Q: What is the target, and how does the starting design sit on it?

The target, a bacterial SAM-dependent methyltransferase: METIKAALIAALHRRGIDGESLVPWFFPTIEDYSARLRRAGFVISYISLFPRPTPLPGDVSSWLETFAENFLGALPTAERPAFLKEVRETLRRKLCDANGNWTADYVRLRFAAQKPLA

The starting design, a 68-residue minibinder: SRREWFEKRGLDVRFTLLAPNTIEVDMAEQNAGKVTAEVVARAAEILAEAGAASSDDLTDAQLDEIFQ

The two are predicted to dock like this:
């Protein structure tokens, strides 16, 4: 979802607002997440981060309003429609195909872990 | 399926018990802050207690317990 996050941050930056501080998600490195698992007593069989493009629902505008809620909170209400239109147009160029099908650039974290028997 | 329970909470996570002491987790990377090591441990315990191989087979109450 880097494309989506970057579009939101860039649109806020064009308005003089630090969008990076508004990101509500925690994105650990594989190393950091693995250390957290091991500290809890897990042995990791495998751990992987990989791209998994994911189809979005047909009403991208409503999805974007919900997804961008934290970012919208930084704007006066009157400016929000123009902001959402700008972000949607940026995302359409990158995430929407010629047939109108939208795909989010999501990333999966997948692992298998085991706790030693007592 | 428990897809609705996860969607209401902004979670895209699946837990699979591969063996009695081995759990596989597949999640959207942005959910990693909510899927702590304690959550993973509770998921393994609850799946084992329920005799379920997948979080898809758990009740809402069991899912609430995992993410408490």
């Amino acid at each position: 979802m880097e494309t989506i996050k970057a579009a939101l941050i860039a649109a806020l930056h064009r308005r003089g607002i630090d969008g990076e501080s508004l990101v509500p998600w925690f994105f650990p490195t594989i190393e950091d997440y693995s250390a957290r698992l091991r500290r809890a007593g897990f042995v990791i069989s495998y751990i992987s981060l990989f791209p998994r493009p994911t189809p979005l629902p047909g009403d991208v505008s409503s999805w974007l309003e919900t997804f961008a809620e934290n970012f919208l909170g930084a704007l006066p209400t009157a400016e929000r429609p123009a902001f959402l239109k700008e972000v949607r147009e940026t995302l359409r160029r990158k995430l929407c195909d010629a047939n109108g099908n939208w795909t989010a650039d999501y990333v999966r974290l997948r692992f298998a872990a085991q706790k030693p028997l007592a | 399926s428990r897809r609705e329970w996860f969607e209401k909470r902004g979670l895209d996570v699946r837990f699979t018990l591969l063996a009695p002491n081995t759990i596989e987790v597949d999640m959207a990377e942005q959910n990693a802050g909510k899927v702590t090591a304690e959550v993973v441990a509770r998921a393994a315990e609850i799946l084992a207690e329920a005799g379920a191989a997948s979080s898809d087979d758990l009740t809402d109450a069991q899912l609430d317990e995992i993410f408490q």

A: All structures and binding effects here are computational predictions, not experimental measurements. The binder's second strand pairs with a target strand: binder residues 23, 25, 27 and 29 make backbone hydrogen bonds to target A113, F111, L109 and V107. Binder D12 and D26 form salt bridges with target R108, and D26 also with R110. The binder's second helix lies against the target's W25–P28 loop, and its third against target L37 and F42.

Q: What do N21R and A32L do to the binder?

A: The design ranks about the same, so the start remains the incumbent. In a binder loop, R21 loses the backbone hydrogen bond to target K115. In the second helix, L32 reaches target L109 as well as P28 and Y33. The effects may cancel, or both may be small.

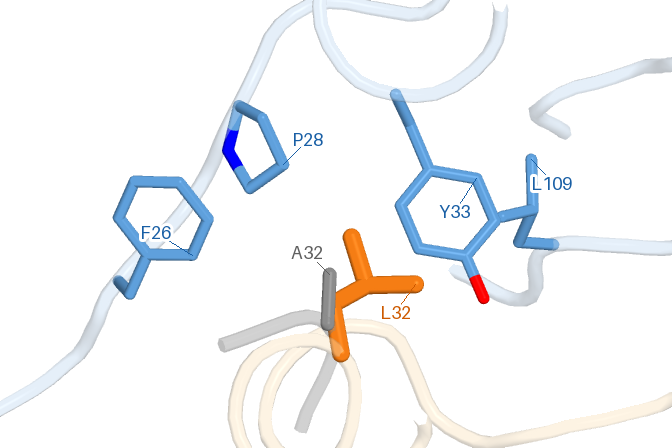
A32L beside target F26, P28, Y33 and L109, with the old side chain gray, the new one orange and target residues blue. The close-ups each come from a single predicted structure, whose polar contacts are dashed; some don't hold up in repeat predictions, and the text doesn't count them.

Q: What about I23E, in the pairing strand?

A: It ranks better and becomes the incumbent. Either residue makes the same backbone hydrogen bond to target A113. Binder E24 now touches target R110, but it did so in the previous design too, so the contacts leave the gain unexplained.

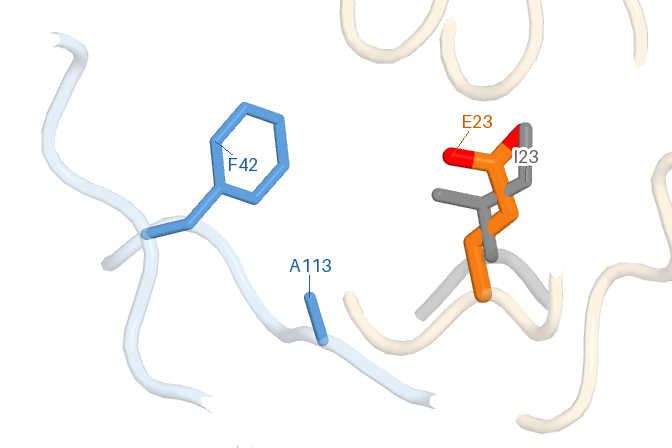
I23E with target F42 and A113.

Q: How do L18F, T22H, M27Q and A41S fare together?

A: They bring a large predicted loss, with no reliable placement of the binder. Its L18 and T22 only grazed the target, whereas M27 lay against target Y33 and L109, and A41 against F42. Polar replacements may suit those hydrophobic contacts poorly, but no edit is isolated.

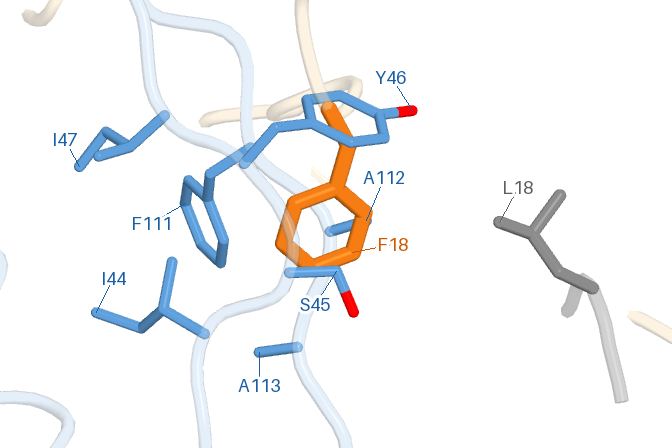
L18F, laid onto the incumbent's pose, near target Y46, F111 and A112.

Q: And E29R, in the second helix?

A: This ranks far worse, and the docking becomes uncertain. Binder E29 rested on target F27 and V107 and hydrogen-bonded to the backbone of M1. The longer, oppositely charged arginine apparently does not suit this particular design.

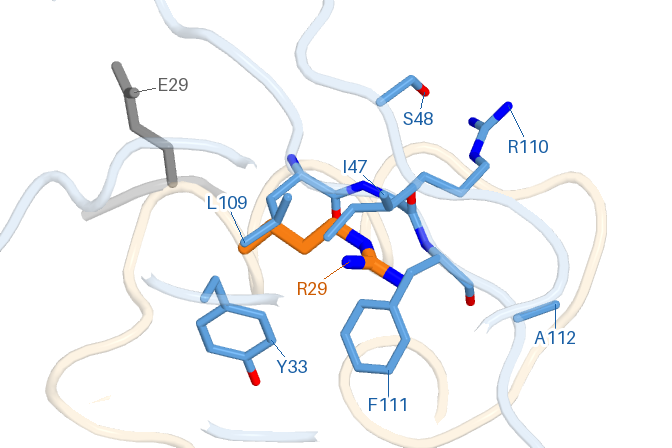
E29R, laid onto the incumbent's pose, near target Y33, L109 and F111.

Q: What comes of Q30M with V40D?

A: The modelled interaction gets much weaker, with no trustworthy pose. Binder Q30 lay against target M1, W25 and F27, while V40, in the third helix, met target F42 and F111. Burying aspartate against aromatic rings is usually costly, though Q30M could contribute too.

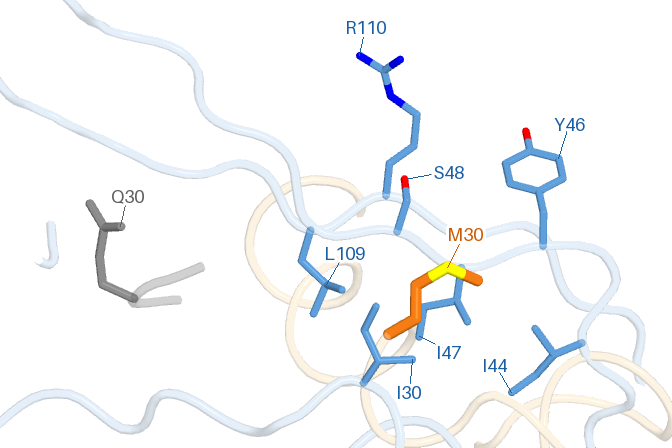
Q30M, laid onto the incumbent's pose, near target Y46, I47 and R110.

Q: How does M27F with E29T compare?

A: Predicted affinity rises, and both edits carry forward. Binder F27 keeps methionine's contacts with target Y33 and L109, offering a rigid ring to that hydrophobic patch. Binder T29 gives up target M1 and F27 but touches L109 and adds a hydrogen bond to the V107 backbone. Either edit could account for the gain.

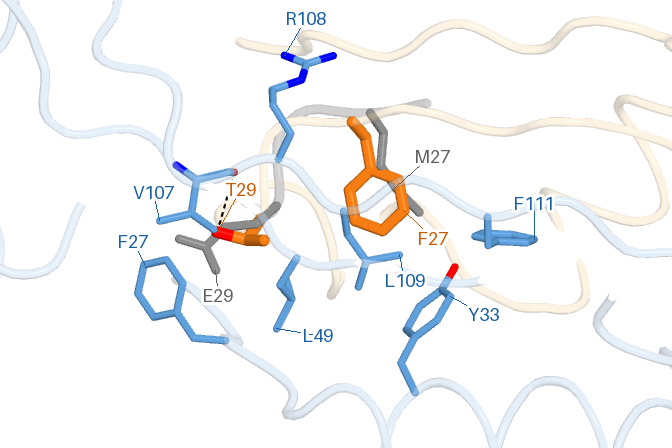
M27F and E29T with target F27, Y33, V107 and L109.

Q: What happens with L17N and T29R?

A: The design ranks far worse. Binder position 17, in the first strand, has no lasting target contact either way. Binder R29 loses threonine's extra hydrogen bond and its contact with target L109, but reaches F27, P28 and L49 and forms a salt bridge with E2. These contacts do not explain the loss; L17N might disturb the binder's own fold.

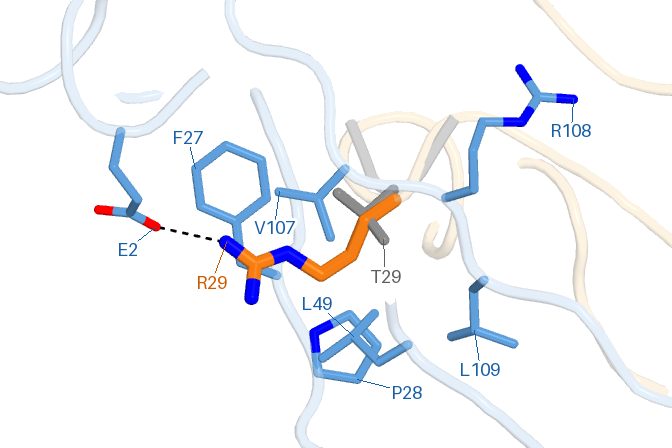
T29R with target E2, F27, P28, L49 and V107.

Q: What about L18A, E24D, F27W and A32S?

A: Together they are predicted to diminish binding sharply, and no dependable pose emerges. Binder L18 was peripheral, E24 hydrogen-bonded to target Y46, F27 met Y33 and L109, and A32 met F26 and P28. Tryptophan may crowd the strand interface, but the four effects cannot be separated.

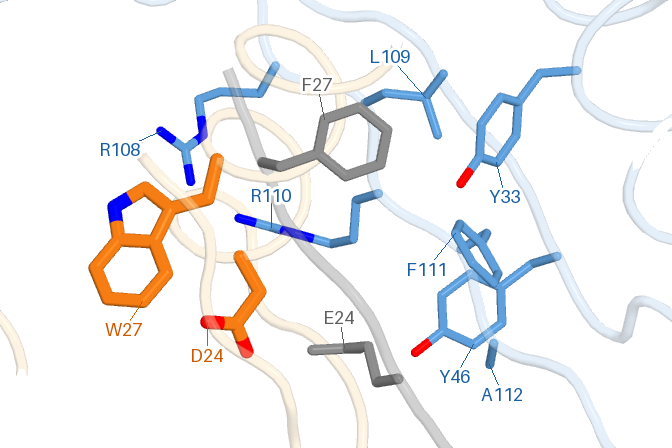
F27W and E24D, laid onto the incumbent's pose, with target Y33, Y46, L109 and R110.

Q: And A28L with T29R?

A: Predicted affinity falls steeply, leaving the binder's position unresolved. Binder A28, in the pairing strand, only brushed target V107 and R108, while T29 hydrogen-bonded to V107. Losing threonine's side-chain bond may matter, but there are no new contacts to judge by.

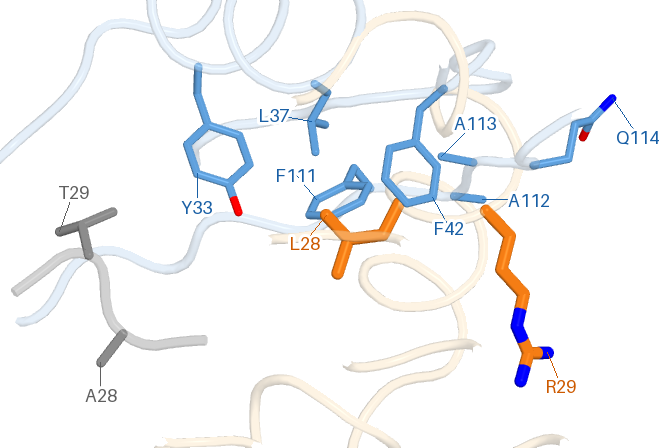
A28L and T29R, laid onto the incumbent's pose, near target Y33, F42 and F111.

Q: How do K8R, E23I, A28L and T29R do?

A: This is a predicted gain, and all four enter the incumbent. Binder L28 packs against target Y106 and R108. Binder R29 lies along target F27, P28, L49 and V107 and hydrogen-bonds to the backbone of F27 and P28, a natural role for arginine's tip. Binder F27 also reaches target F111.

Only K8R and E23I separate this from the previous design. Yet binder position 8, in the first helix, makes no stable target contact, and 23 keeps the same bond to target A113. The edits seem to depend on one another in ways the contacts do not reveal.

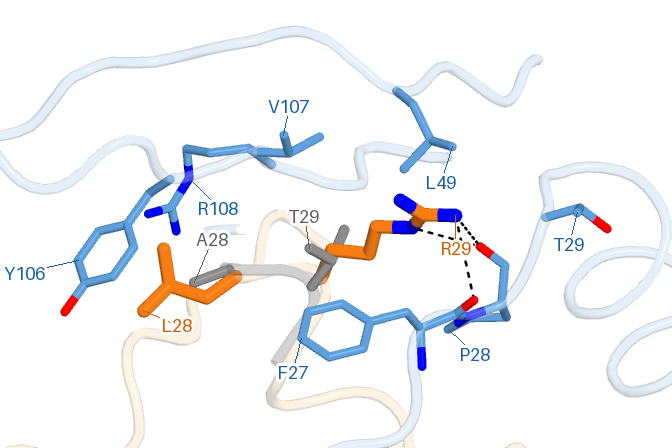
A28L and T29R with target F27, P28, L49, Y106 and R108.

Q: What is the effect of R29A and Q30L?

A: The modelled interaction weakens greatly. Binder L30 touches the same target residues as glutamine did, but A29 retains only V107, losing F27, P28, L49 and both hydrogen bonds to the loop. That points toward the missing arginine, without clearing Q30L.

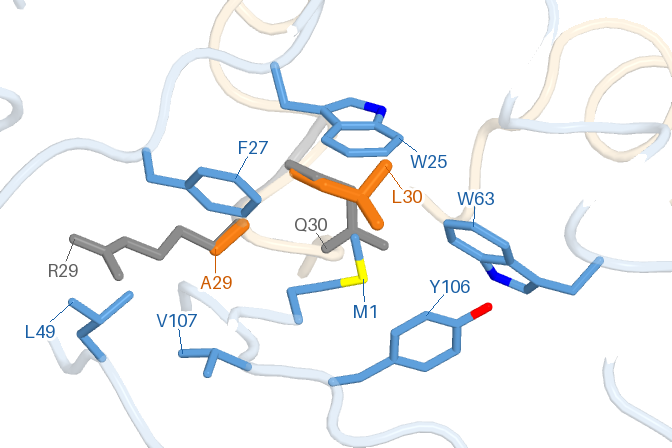
R29A and Q30L with target W25, F27, L49 and V107.

Q: And T59S?

A: The ranking is essentially unchanged, and the incumbent stays. This binder loop position has no persistent target contact with either residue.

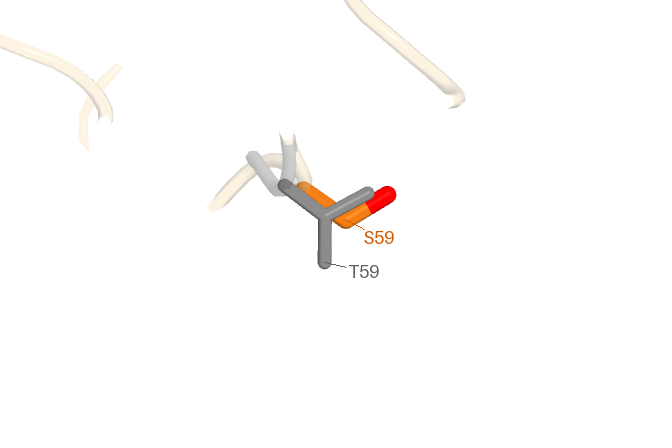
T59S, with no target residue close enough to draw.

Q: What do V25A, F27Y, R29W and A37F give?

A: The combination ranks worse. Binder A25 still meets target F111, with less bulk. Binder Y27 hydrogen-bonds to target Y33 instead of packing against it, and W29 keeps arginine's neighbours but loses the bond to target F27. Binder F37 shifts from target L37 to A40, and binder A41 leaves target F42. Several small misfits may add up.

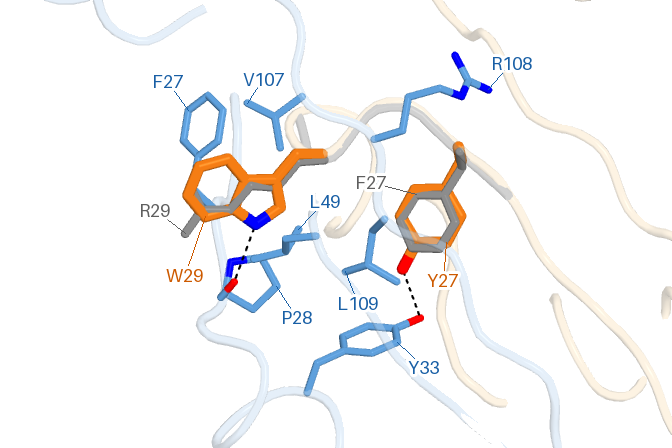
F27Y and R29W with target F27, P28, Y33 and L109.

Q: What about A32G?

A: There is no clear predicted change, so it is not kept. Binder G32 trades packing on target F26, P28 and Y33 for a backbone hydrogen bond to F26, and binder R29 gains a salt bridge with target E2. The methyl group appears dispensable.

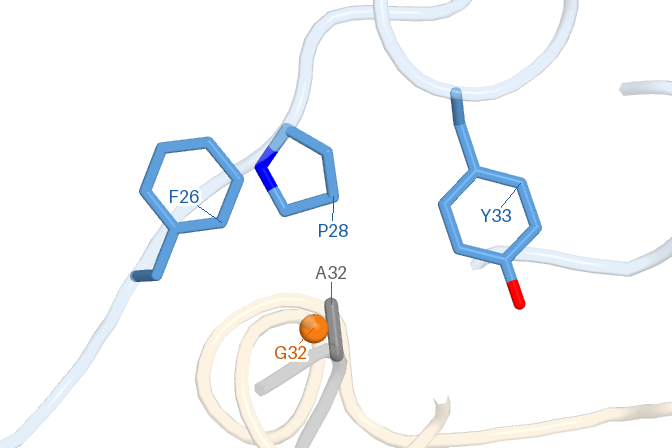
A32G with target F26, P28 and Y33.

Q: How does E24I compare?

A: It ranks level with the incumbent, which stays. This binder strand position exchanges a hydrogen bond to target Y46 for packing against A112, suggesting that either polar or hydrophobic contact will serve.

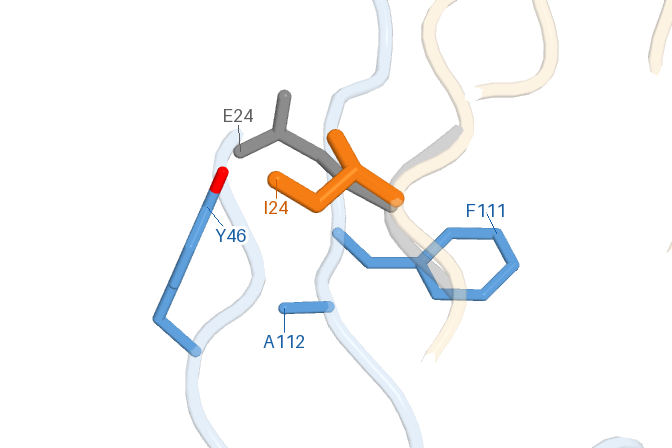
E24I with target Y46, F111 and A112.

Q: And F27W alone?

A: The predicted loss is large. Binder W27 touches target Y33, L109 and F111 just as phenylalanine does, and keeps the backbone bond. The contacts show no cause, but the larger ring may fit this space only with strain.

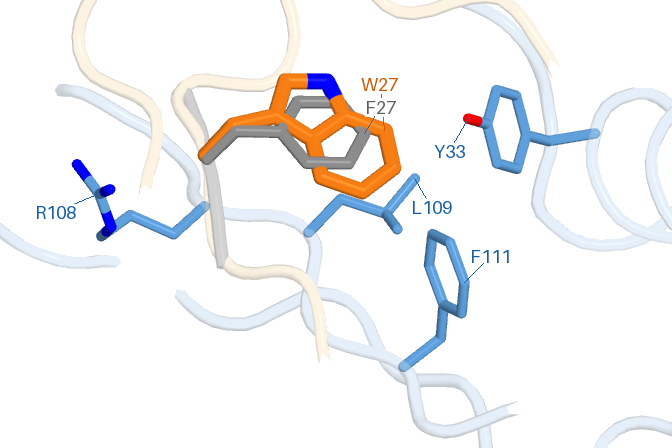
F27W with target Y33, L109 and F111.

Q: What follows from F27L, Q30Y, V35F and A41I?

A: Predicted affinity falls. Binder L27 keeps target L109 but no longer reaches Y33 or F111. Binder Y30 and F35 preserve the earlier contacts, and I41 adds target K115, while binder A37 leaves target L37. An underfilled patch at 27 is one plausible cause among several.

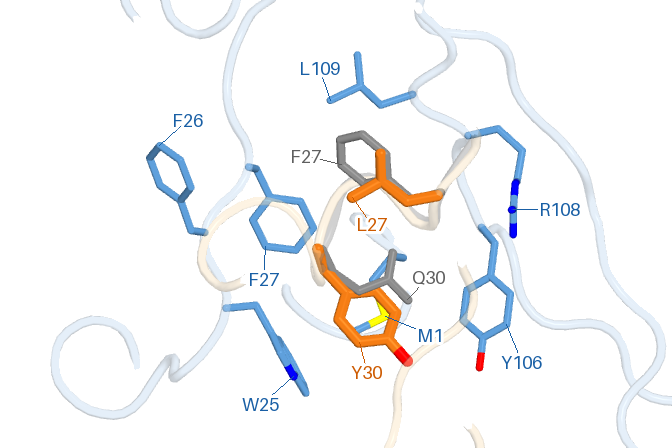
F27L and Q30Y with target W25, F27, Y106 and L109.

Q: What about A19S, F27L, L28P and R29D?

A: The design ranks far worse. Binder position 19 stays clear of the target. Binder L27 again loses target Y33 and F111, P28 loses Y106, and the short D29 loses P28, L49 and the hydrogen bonds to the loop. Proline also tends to distort strands. The damage may well be shared.

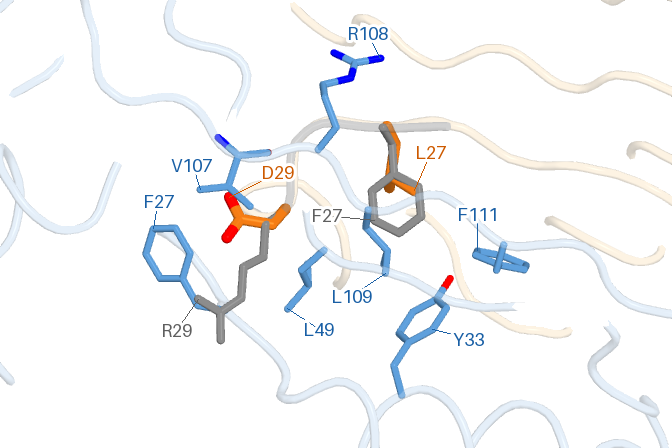
F27L and R29D with target F27, Y33, L49, V107 and L109.

Q: Which design is best overall?

A: The one formed by adding K8R, E23I, A28L and T29R. It ranks far better than the start, with a confidently predicted interface. Since position 23 returns to isoleucine, its net edits are K8R, M27F, A28L and E29R.

Its sequence: SRREWFERRGLDVRFTLLAPNTIEVDFLRQNAGKVTAEVVARAAEILAEAGAASSDDLTDAQLDEIFQ

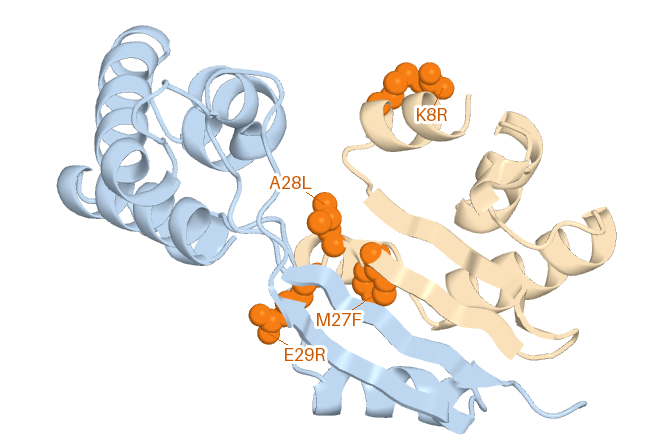
The final complex, with the target pale blue, the binder pale orange and side chains that differ from the start as orange spheres.

Q: What does this target want from a binder?

A: The predictions favor a strand paired along target V107 to K115, with acidic binder residues at 12 and 26 facing the target's arginines. At binder 27 they favor phenylalanine against target Y33, L109 and F111. Tryptophan is strongly disfavored there, and leucine, tyrosine and glutamine appear only in combinations that rank worse.

Leucine at binder 28 covers target Y106 and R108, and arginine at 29 grips the target's F27–P28 loop. They are favored only in the design that also has R8 and I23, so they should not be transplanted alone.

The best design also keeps Q30 against target W25 and F27, and small hydrophobic residues at binder 25, 37, 40 and 41 against target F111, L37 and F42. Binder positions 24, 32 and 59 tolerate the single edits tried. Shortening R29, putting proline in the pairing strand and placing polar groups against target F42 all look unfavorable, though each is seen only alongside other edits.